# Recognition of a Thermotogae EVE domain by a minibinder

A surface that mixes exposed hydrophobic groups with positive charges sets a binder two tasks: it must cover the nonpolar patches while leaving the charged groups either paired or in contact with water. This site on an EVE domain-containing protein from Thermotogae posed both, since lysines and arginines flanked a largely nonpolar helix and loop. The binder was a 90-residue miniprotein. All structures and effects on binding described here were computed, and none was measured.

Target sequence: MRIAKSRSWEAFRTGREHGVWGCNRKRYGNWKPGERLVFFIENNGVAICEITGEQFESDEIIWEDNLFPNRIKFSCSNVLEGKSGAELQASIKKILREGYGPTYGTLILFGTEIPEELEKKIEELI

Starting binder: GENILAFEPKIVIVDGRVRVLLIPKDGKGPPILLDRYDIEQALDILREIQEALRAGEPTLESPAARRSTLASIARMMAVFREALEADDRQ

Predicted starting complex, target first:
């Protein structure tokens, strides 16, 4: 399981429409097809997704403000917004905070695999 | 386990843009260069953790370790805010 953050709904929806997510750093090298990908979208959204391809580089312009040339393919089975999205995001963050500790945001920022014991708890929620 | 607080943040200028270099405190492994997007995302994440810890939300940390972690988060956030302000002046 990987957790990614989108700072805006617009950026997330644009990426989802193209079936890709992106970043400026090379961080997807050990992300594998079939892994769960969970998005936190702003403070009020959760997308339940799966990685569908290995990392690749692209110069295709997708987002207005940044190229984000390091790409991963994904597809989503569920996207929660509003109250439901905010509550699920908070519940997942609580699991991470209690089980990993106060620096769990490092896992999100660096794209590190979520520890298996925490992944199991999160999967029960989603 | 990875820990962003195991890095010393340093403000740097690369090609006329302000960035943050995360330098491992133990000297092991390469530095990590954060661009503006990474800094903004990291700041959002750290702010949320800071608010939760200040509200007394549960964590694995002892009370002394919690206070030390809060201080380290505040210092790192201050460097990130300074970096964003400096970039805004470019």
């Amino acid at each position: 399981m990987r957790i990614a953050k989108s700072r805006s709904w617009e950026a997330f929806r644009t990426g989802r429409e193209h079936g890709v997510w992106g970043c400026n750093r090379k961080r997807y090298g050990n992300w594998k097809p079939g892994e769960r990908l969970v998005f936190f979208i702003e403070n009020n959204g959760v997308a339940i997704c799966e990685i569908t391809g290995e990392q690749f580089e692209s110069d295709e312009i997708i987002w207005e403000d940044n190229l984000f040339p390091n790409r991963i393919k994904f597809s989503c089975s569920n996207v929660l917004e509003g109250k439901s999205g905010a509550e699920l995001q908070a519940s997942i963050k609580k699991i991470l905070r209690e089980g990993y500790g106060p620096t769990y945001g490092t896992l999100i920022l660096f794209g590190t695999e979520i520890p298996e014991e925490l992944e199991k708890k999160i999967e029960e929620l989603i | 386990g990875e820990n962003i607080l195991a890095f010393e943040p340093k403000i740097v200028i690369v090609d006329g843009r302000v960035r943050v270099l995360l330098i491992p405190k133990d000297g092991k492994g390469p530095p990590i260069l954060l661009d503006r997007y990474d800094i903004e995302q990291a700041l959002d994440i750290l702010r949320e953790i800071q608010e939760a810890l200040r509200a007394g939300e549960p964590t694995l940390e002892s009370p002394a370790a919690r206070r030390s972690t809060l201080a380290s988060i505040a210092r790192m956030m201050a460097v990130f805010r300074e970096a964003l302000e400096a970039d805004d002046r470019q």

In the starting model, the binder's N-terminal loop ran along target Tyr100, Thr103 and Thr106, while its strand residues Phe7, Leu22 and Ile32 gathered around target Phe110. The binder's first helix reached from target Phe68 to Pro102 and formed salt bridges with target Arg7, Arg25 and Lys93. Each design was made from, and compared with, the best one up to that point, called the baseline. Substitutions always refer to the binder.

## 1. Asn3Thr

Upon Asn3Thr, the complex was predicted to form far less readily. Threonine lay against target Thr103 as asparagine had, but the neighboring binder Glu2 lost its packing against target Thr112. A β-branched side chain may have constrained the loop unfavorably, although this modest rearrangement hardly explained so large a loss. The starting binder remained the baseline.

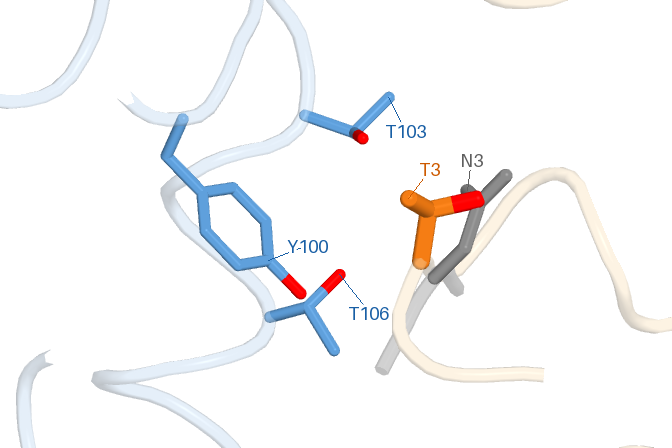
Asn3Thr, with the old side chain in gray, the new one in orange, and target Tyr100, Thr103 and Thr106 in blue. Dashes in these pictures mark polar contacts in a single prediction; the discussion ignores those that don't recur across predictions.

## 2. Ile45Asp

Ile45Asp appeared beneficial to predicted binding. In the binder's first helix, isoleucine had touched target Lys5, Gly105 and Ile108, whereas aspartate kept only Gly105. Around it, binder Tyr37 reached target Asn66, binder Asp38 replaced Ala42 against target Leu109, and binder Glu48 gained a hydrogen bond to target Tyr104. Binder Ile49 left that tyrosine, and binder Gln41 lost its hydrogen bond to the target Lys5 backbone.

A short, acidic side chain probably suited the basic surroundings and let the helix settle differently. This design became the baseline.

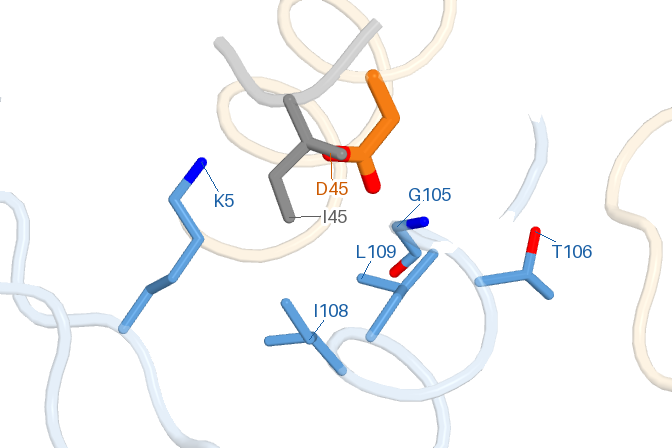
Ile45Asp with target Lys5, Gly105, Ile108 and Leu109.

## 3. Phe7Tyr/Leu33Lys

In the calculations, Phe7Tyr/Leu33Lys appeared to compromise binding. Tyrosine in the binder's first strand preserved the contact with target Phe110, and position 33 in the third strand only grazed target Arg25 before and after. The contacts thus offered no explanation. Burial of a hydroxyl or a new positive charge near arginine might have been responsible, and neither substitution was kept.

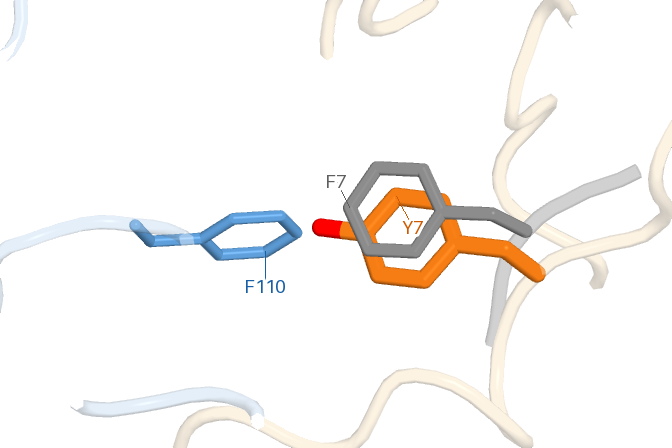
Phe7Tyr beside target Phe110.

## 4. Glu2Trp/Phe7Ile

With Glu2Trp/Phe7Ile, the modelled complex formed much less readily. Binder Glu2 had made a backbone hydrogen bond to target Tyr100 and a hydrogen bond to Thr112, while resting against target Thr106, Leu107, Phe110 and Thr112. Tryptophan retained Phe110, but its backbone bonded to target Thr106 instead, and binder Ile4 lost its own bond to that residue. Binder Ile7 made no lasting contact. A displaced loop and thinner cover over target Phe110 could both have contributed, and the pair was dropped.

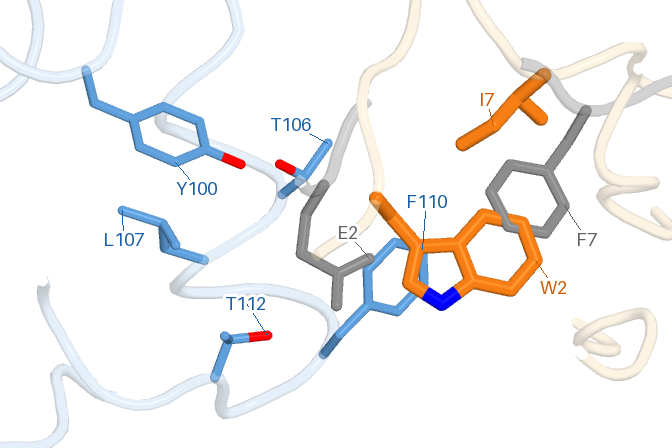
Glu2Trp/Phe7Ile with target Tyr100, Thr106, Phe110 and Thr112.

## 5. Leu22Trp/Asp35Asn

Leu22Trp/Asp35Asn appeared highly detrimental to computed binding. In the baseline, binder Leu22 met target Phe110 from the second strand, and binder Asp35, just before the first helix, hydrogen-bonded to target Asn24. The variant could not be placed reliably, so its contacts were unknown. Crowding by the indole and loss of the carboxylate were both plausible causes. The baseline stood.

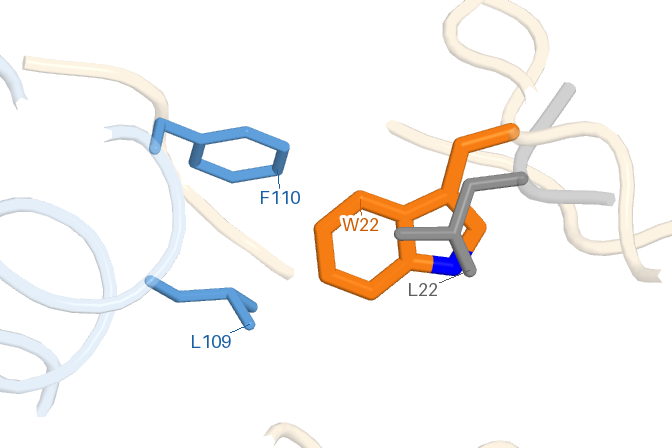
Leu22Trp with target Leu109 and Phe110.

## 6. Tyr37Arg

According to the prediction, Tyr37Arg severely compromised binding. Near the start of the binder's first helix, tyrosine had hydrogen-bonded to target Asp65 and lain against target Asn66 and Phe68. No dependable arrangement emerged for the variant. Although arginine can pair with aspartate, it probably could not replace the aromatic packing, and it brought positive charge toward an already basic site. Tyrosine was retained.

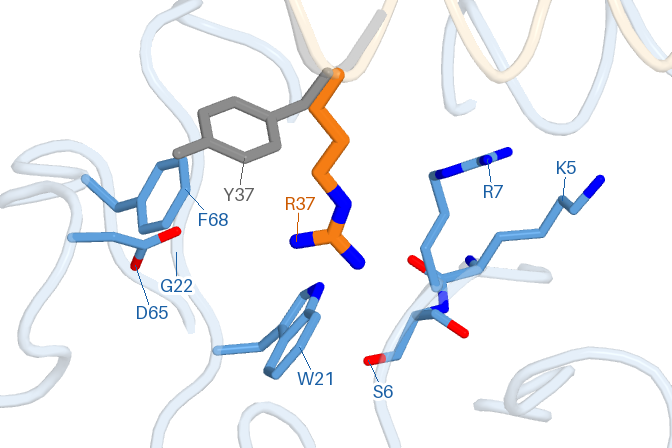
Tyr37Arg, superimposed on the earlier design's pose, with target Lys5, Arg7, Asp65 and Phe68.

## 7. Glu2Arg/Tyr37Glu

Upon Glu2Arg/Tyr37Glu, the complex was expected to form far less readily. Binder Arg2 merely brushed target Tyr100, Thr106 and Phe110, without the hydrogen bonds of glutamate. Binder Glu37 still met target Phe68 but no longer Asp65 or Asn66, and the bond from binder Glu48 to target Tyr104 disappeared. Because separate regions lost contacts together, the cost could not be assigned to either substitution. Both were discarded.

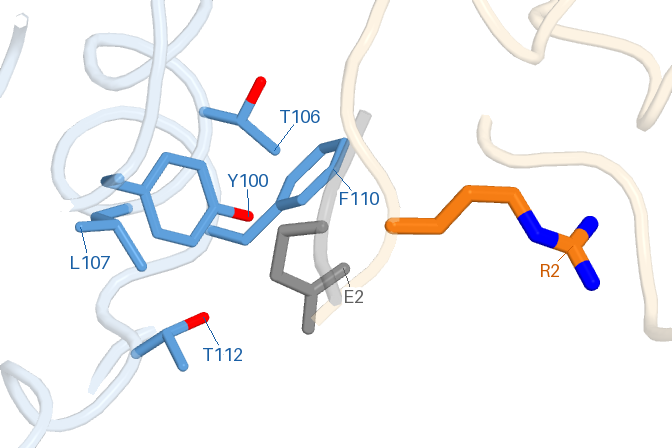
Glu2Arg with target Tyr100, Thr106, Phe110 and Thr112.

## 8. Glu2Asp/Leu34Glu

Glu2Asp/Leu34Glu appeared very harmful to predicted binding and was not carried forward. It shortened the extensively engaged binder Glu2 and placed a charge at strand position 34, where leucine had only skirted target Arg25. The resulting geometry was too uncertain to interpret, and any attraction between the new glutamate and that arginine was evidently insufficient to rescue the design.

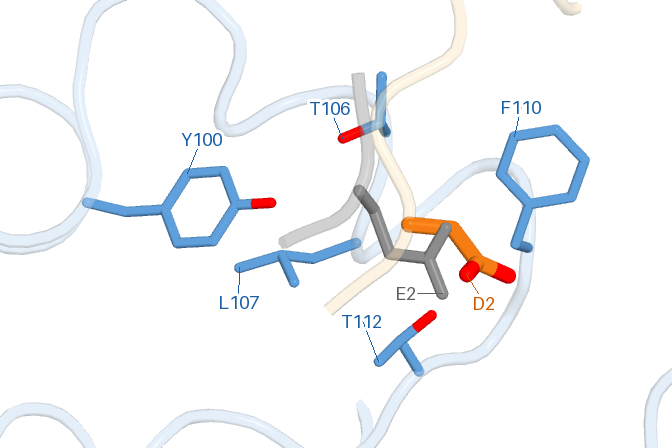
Glu2Asp with target Tyr100, Thr106, Leu107, Phe110 and Thr112.

## 9. Asp35Leu

In the model, Asp35Leu appeared to compromise binding greatly. A leucine side chain cannot reproduce the hydrogen bond to target Asn24, and the variant had no well-defined placement on the target. Together with design 5, this suggested a preference for a carboxylate in this binder loop, although only here was the position changed alone. Aspartate stayed.

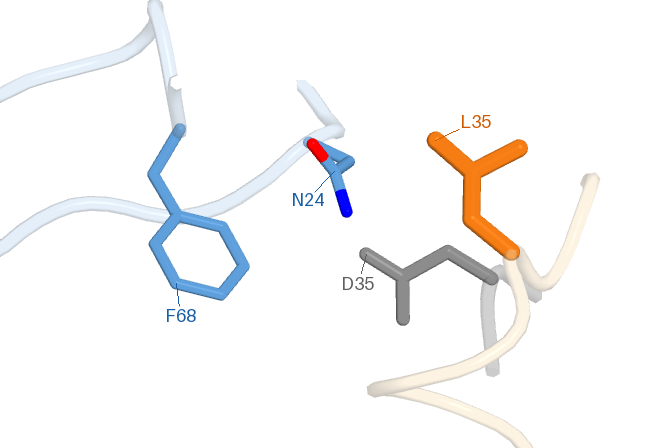
Asp35Leu with target Asn24 and Phe68.

## 10. Glu2Lys/Phe7Leu

After Glu2Lys/Phe7Leu, the computed complex formed much less readily. Binder Lys2 kept the backbone bond to target Tyr100 and the contact with Phe110, but gave up target Thr106, Leu107 and Thr112. Binder Leu7 still reached target Phe110. Farther away, the first helix gained packing against target Arg97, Pro102 and Tyr104, while binder Asp38 left target Leu109. Charge reversal, loss of the aromatic ring, or both apparently outweighed the new contacts, and the baseline was unchanged.

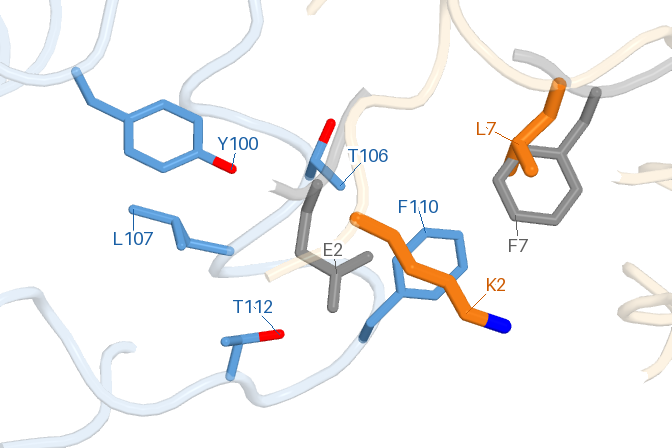
Glu2Lys/Phe7Leu with target Tyr100, Thr106, Phe110 and Thr112.

## 11. Asp45His

Asp45His appeared detrimental to modelled binding. Histidine sat against target Gly105, as aspartate had. However, binder Ile49 returned to target Tyr104 and binder Glu48 lost its hydrogen bond there, partly reversing the rearrangement of design 2. Binder Glu2 also withdrew from target Phe110. Histidine and isoleucine are both bulkier than aspartate and lack its negative charge, so either property could have underlain the preference for aspartate, which was kept.

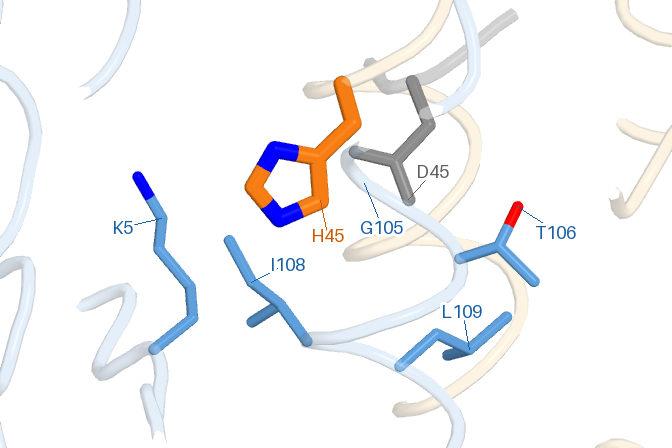
Asp45His with target Lys5, Gly105, Ile108 and Leu109.

## 12. Ile4Asn/Thr59Val

The calculations indicated that Ile4Asn/Thr59Val sharply compromised binding. Binder Ile4 had made a backbone hydrogen bond to target Thr106, whereas asparagine found no stable partner. Binder Glu2 also lost its hold on target Tyr100, Thr106 and Leu107, and new packing elsewhere against target Arg97, Tyr104 and Leu109 did not compensate.

Binder loop position 59 had no persistent contact in either form, so disruption of the N-terminal loop seemed the likelier cause, though it was not isolated. The pair was set aside.

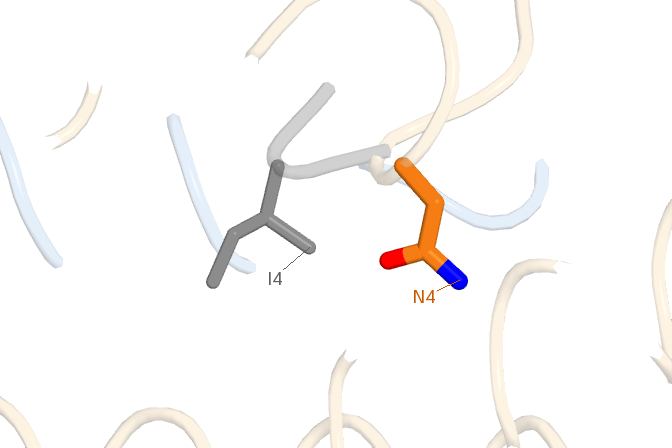
Ile4Asn, with the old binder superimposed on the new pose and no target residue near enough to be drawn.

## 13. Ile4Arg/Ala52Gln

Upon Ile4Arg/Ala52Gln, the complex was predicted to form far less readily. In the baseline, binder Ile4 bonded through its backbone to target Thr106, and binder Ala52, late in the first helix, lay just within reach of target Arg97. The variant yielded no trustworthy structure. As in design 12, a polar side chain at position 4 may have unsettled the loop backbone, but a cost from glutamine could not be excluded. Neither was retained.

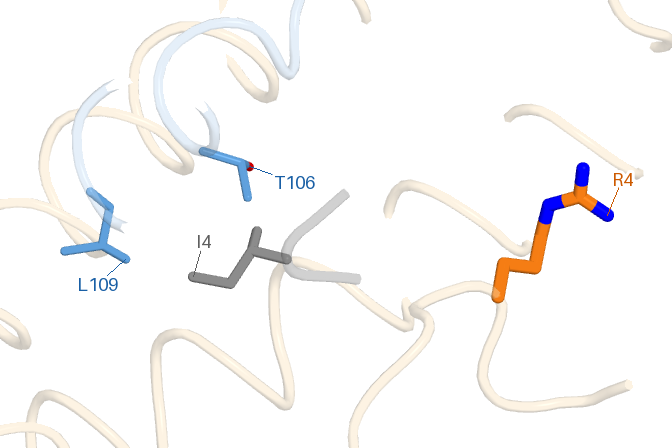
Ile4Arg, superimposed on the earlier design's pose, with target Thr106 and Leu109.

## 14. Glu2Asp/Asp45Glu

Glu2Asp/Asp45Glu appeared unfavorable for predicted binding. Binder Asp2 reproduced the contacts of glutamate except that with target Leu107, and binder Glu45 added a salt bridge to target Lys5 while staying against Gly105. The binder also gained packing at target Arg97, Pro102 and Tyr104, although its Asp38 left target Leu109. These contacts did not readily explain the decline. Since both charges were conserved, side-chain length probably mattered at one or both positions. The baseline held.

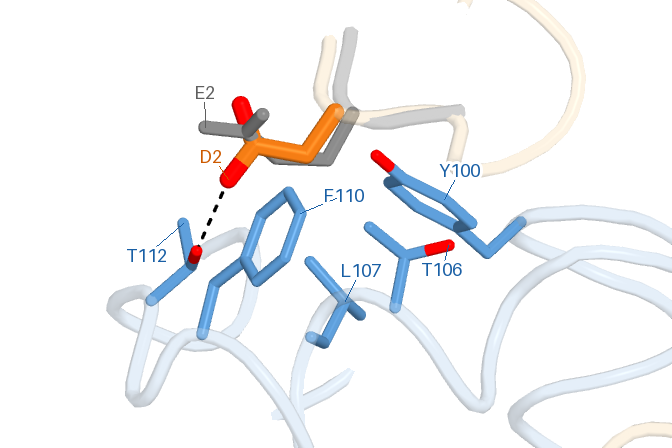
Glu2Asp near target Tyr100, Thr106, Leu107, Phe110 and Thr112.

## 15. Gln41Ala/Ala42Gly

As modelled, Gln41Ala/Ala42Gly appeared to weaken binding greatly. Binder Gln41 had rested against target Lys5 and Leu109, whereas alanine offered only a backbone hydrogen bond to Lys5. Glycine removed the marginal contact of binder Ala42 with target Leu109. Hydrogen bonds to target Tyr104 and Thr112 also vanished, despite new packing elsewhere at target Arg97, Pro102 and Leu109. Reduced side-chain surface and the low helix propensity of glycine may both have counted against this design, which was dropped.

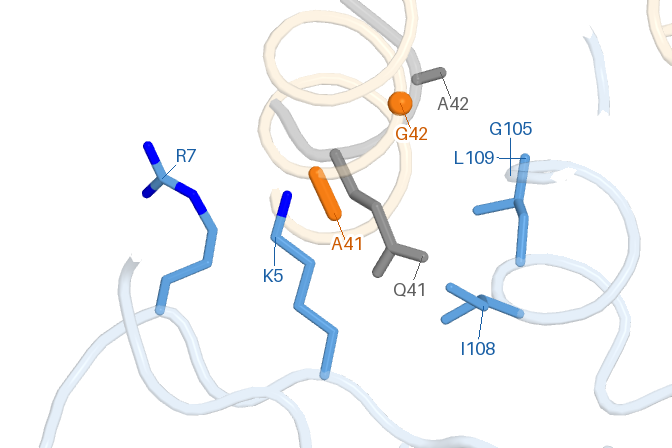
Gln41Ala/Ala42Gly with target Lys5, Arg7, Ile108 and Leu109.

## 16. Glu2Lys/Glu57Gln

With Glu2Lys/Glu57Gln, the predicted complex formed much less readily. Binder Lys2 lacked the hydrogen bonds of glutamate and made only glancing contact with target Thr106 and Phe110. Binder position 57, in the loop after the first helix, went from no sustained contact to a faint one with target Arg97. The loss resembled those of the earlier designs with a cation at position 2, though each carried a second substitution. The baseline was kept.

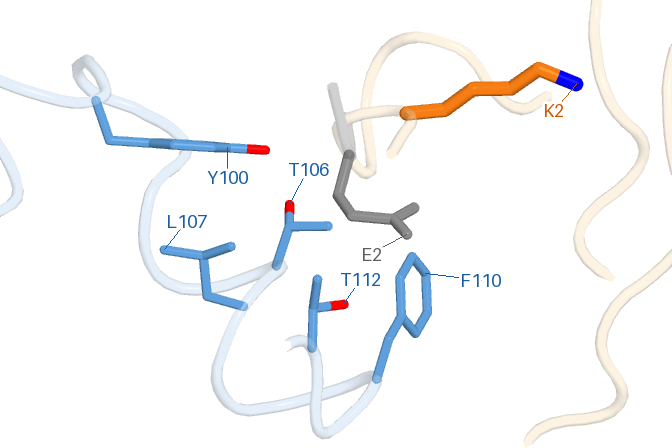
Glu2Lys with target Tyr100, Thr106, Phe110 and Thr112.

## 17. Ile32Val/Glu57Leu

Ile32Val/Glu57Leu appeared beneficial to computed binding. Valine in the binder's third strand preserved the packing against target Phe110, while neither glutamate nor leucine at position 57 engaged the target consistently. The contacts therefore left the gain unexplained, and it could not be credited to either substitution alone. Both joined Ile45Asp in the baseline.

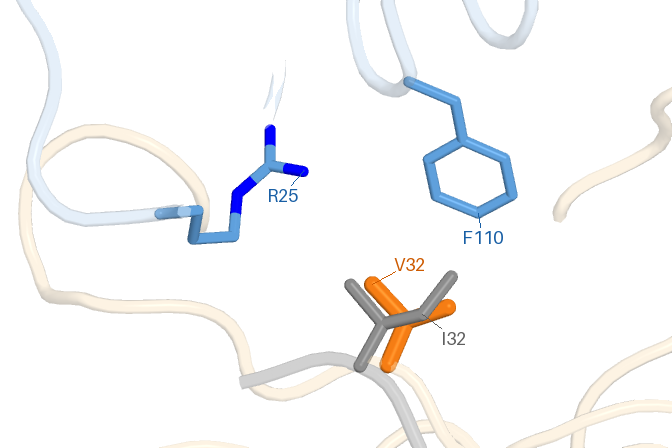
Ile32Val with target Arg25 and Phe110.

## 18. Ile49Ala/Pro58Val

In the prediction, Ile49Ala/Pro58Val appeared to boost binding. Alanine in the binder's first helix kept target Pro102 but released Thr103, while valine in the following loop retained proline's contact with target Pro102 and added Arg97. Binder Leu53 also reached target Pro102. At target Thr103, binder Asn3 exchanged packing for a hydrogen bond and binder Leu5 came into contact. Binder Gln41 left target Leu109, and binder Asp44 lost its salt bridge to target Arg7.

A smaller helix residue and a less constrained loop may together have improved the fit around the target's proline. Both substitutions were carried forward.

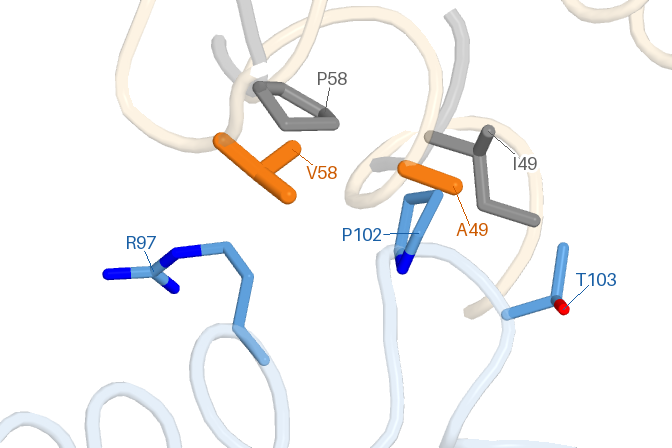
Ile49Ala/Pro58Val with target Arg97, Pro102 and Thr103.

## The resulting interface

Design 18 was the best overall, differing from the start by Ile32Val/Ile45Asp/Ile49Ala/Glu57Leu/Pro58Val. Its predicted binding was far better than that of the starting binder, and its interface was modelled with confidence.

Final binder: GENILAFEPKIVIVDGRVRVLLIPKDGKGPPVLLDRYDIEQALDDLREAQEALRAGLVTLESPAARRSTLASIARMMAVFREALEADDRQ

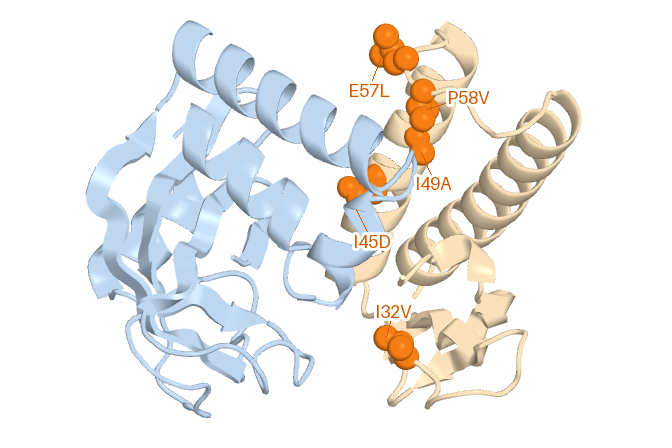
The final complex, with the target in pale blue, the binder in pale orange, and side chains that differ from the start as orange spheres.

## What the target asks of a binder

The predictions favored an acidic helix facing the target's basic residues. In the final model, binder Asp38 paired with target Arg25 and Arg27, and binder Glu40, Asp45 and Glu48 paired with target Arg7, Lys5 and Lys93, respectively. Single substitutions gave the clearest preferences: aspartate over isoleucine or histidine at binder position 45, tyrosine over arginine at 37, aspartate over leucine at 35, and asparagine over threonine at 3.

Paired substitutions supported the remaining preferences less directly. The favored binders kept Glu2 and Ile4, whose backbones bonded to target Tyr100 and Thr106, and Gln41 against target Lys5. They surrounded target Phe110 with Phe7, Leu22 and an aliphatic residue at 32, and the best covered target Pro102 with the nonpolar Ala49, Leu53, Val58 and Leu60.

On that evidence, the changes to avoid were a cation or bulky ring at binder position 2, a polar residue at 4, replacement of Phe7, tryptophan at 22, and truncation of positions 41 and 42. An added salt bridge or extra packing did not ensure better predicted binding, particularly when the N-terminal loop lost contacts at the same time.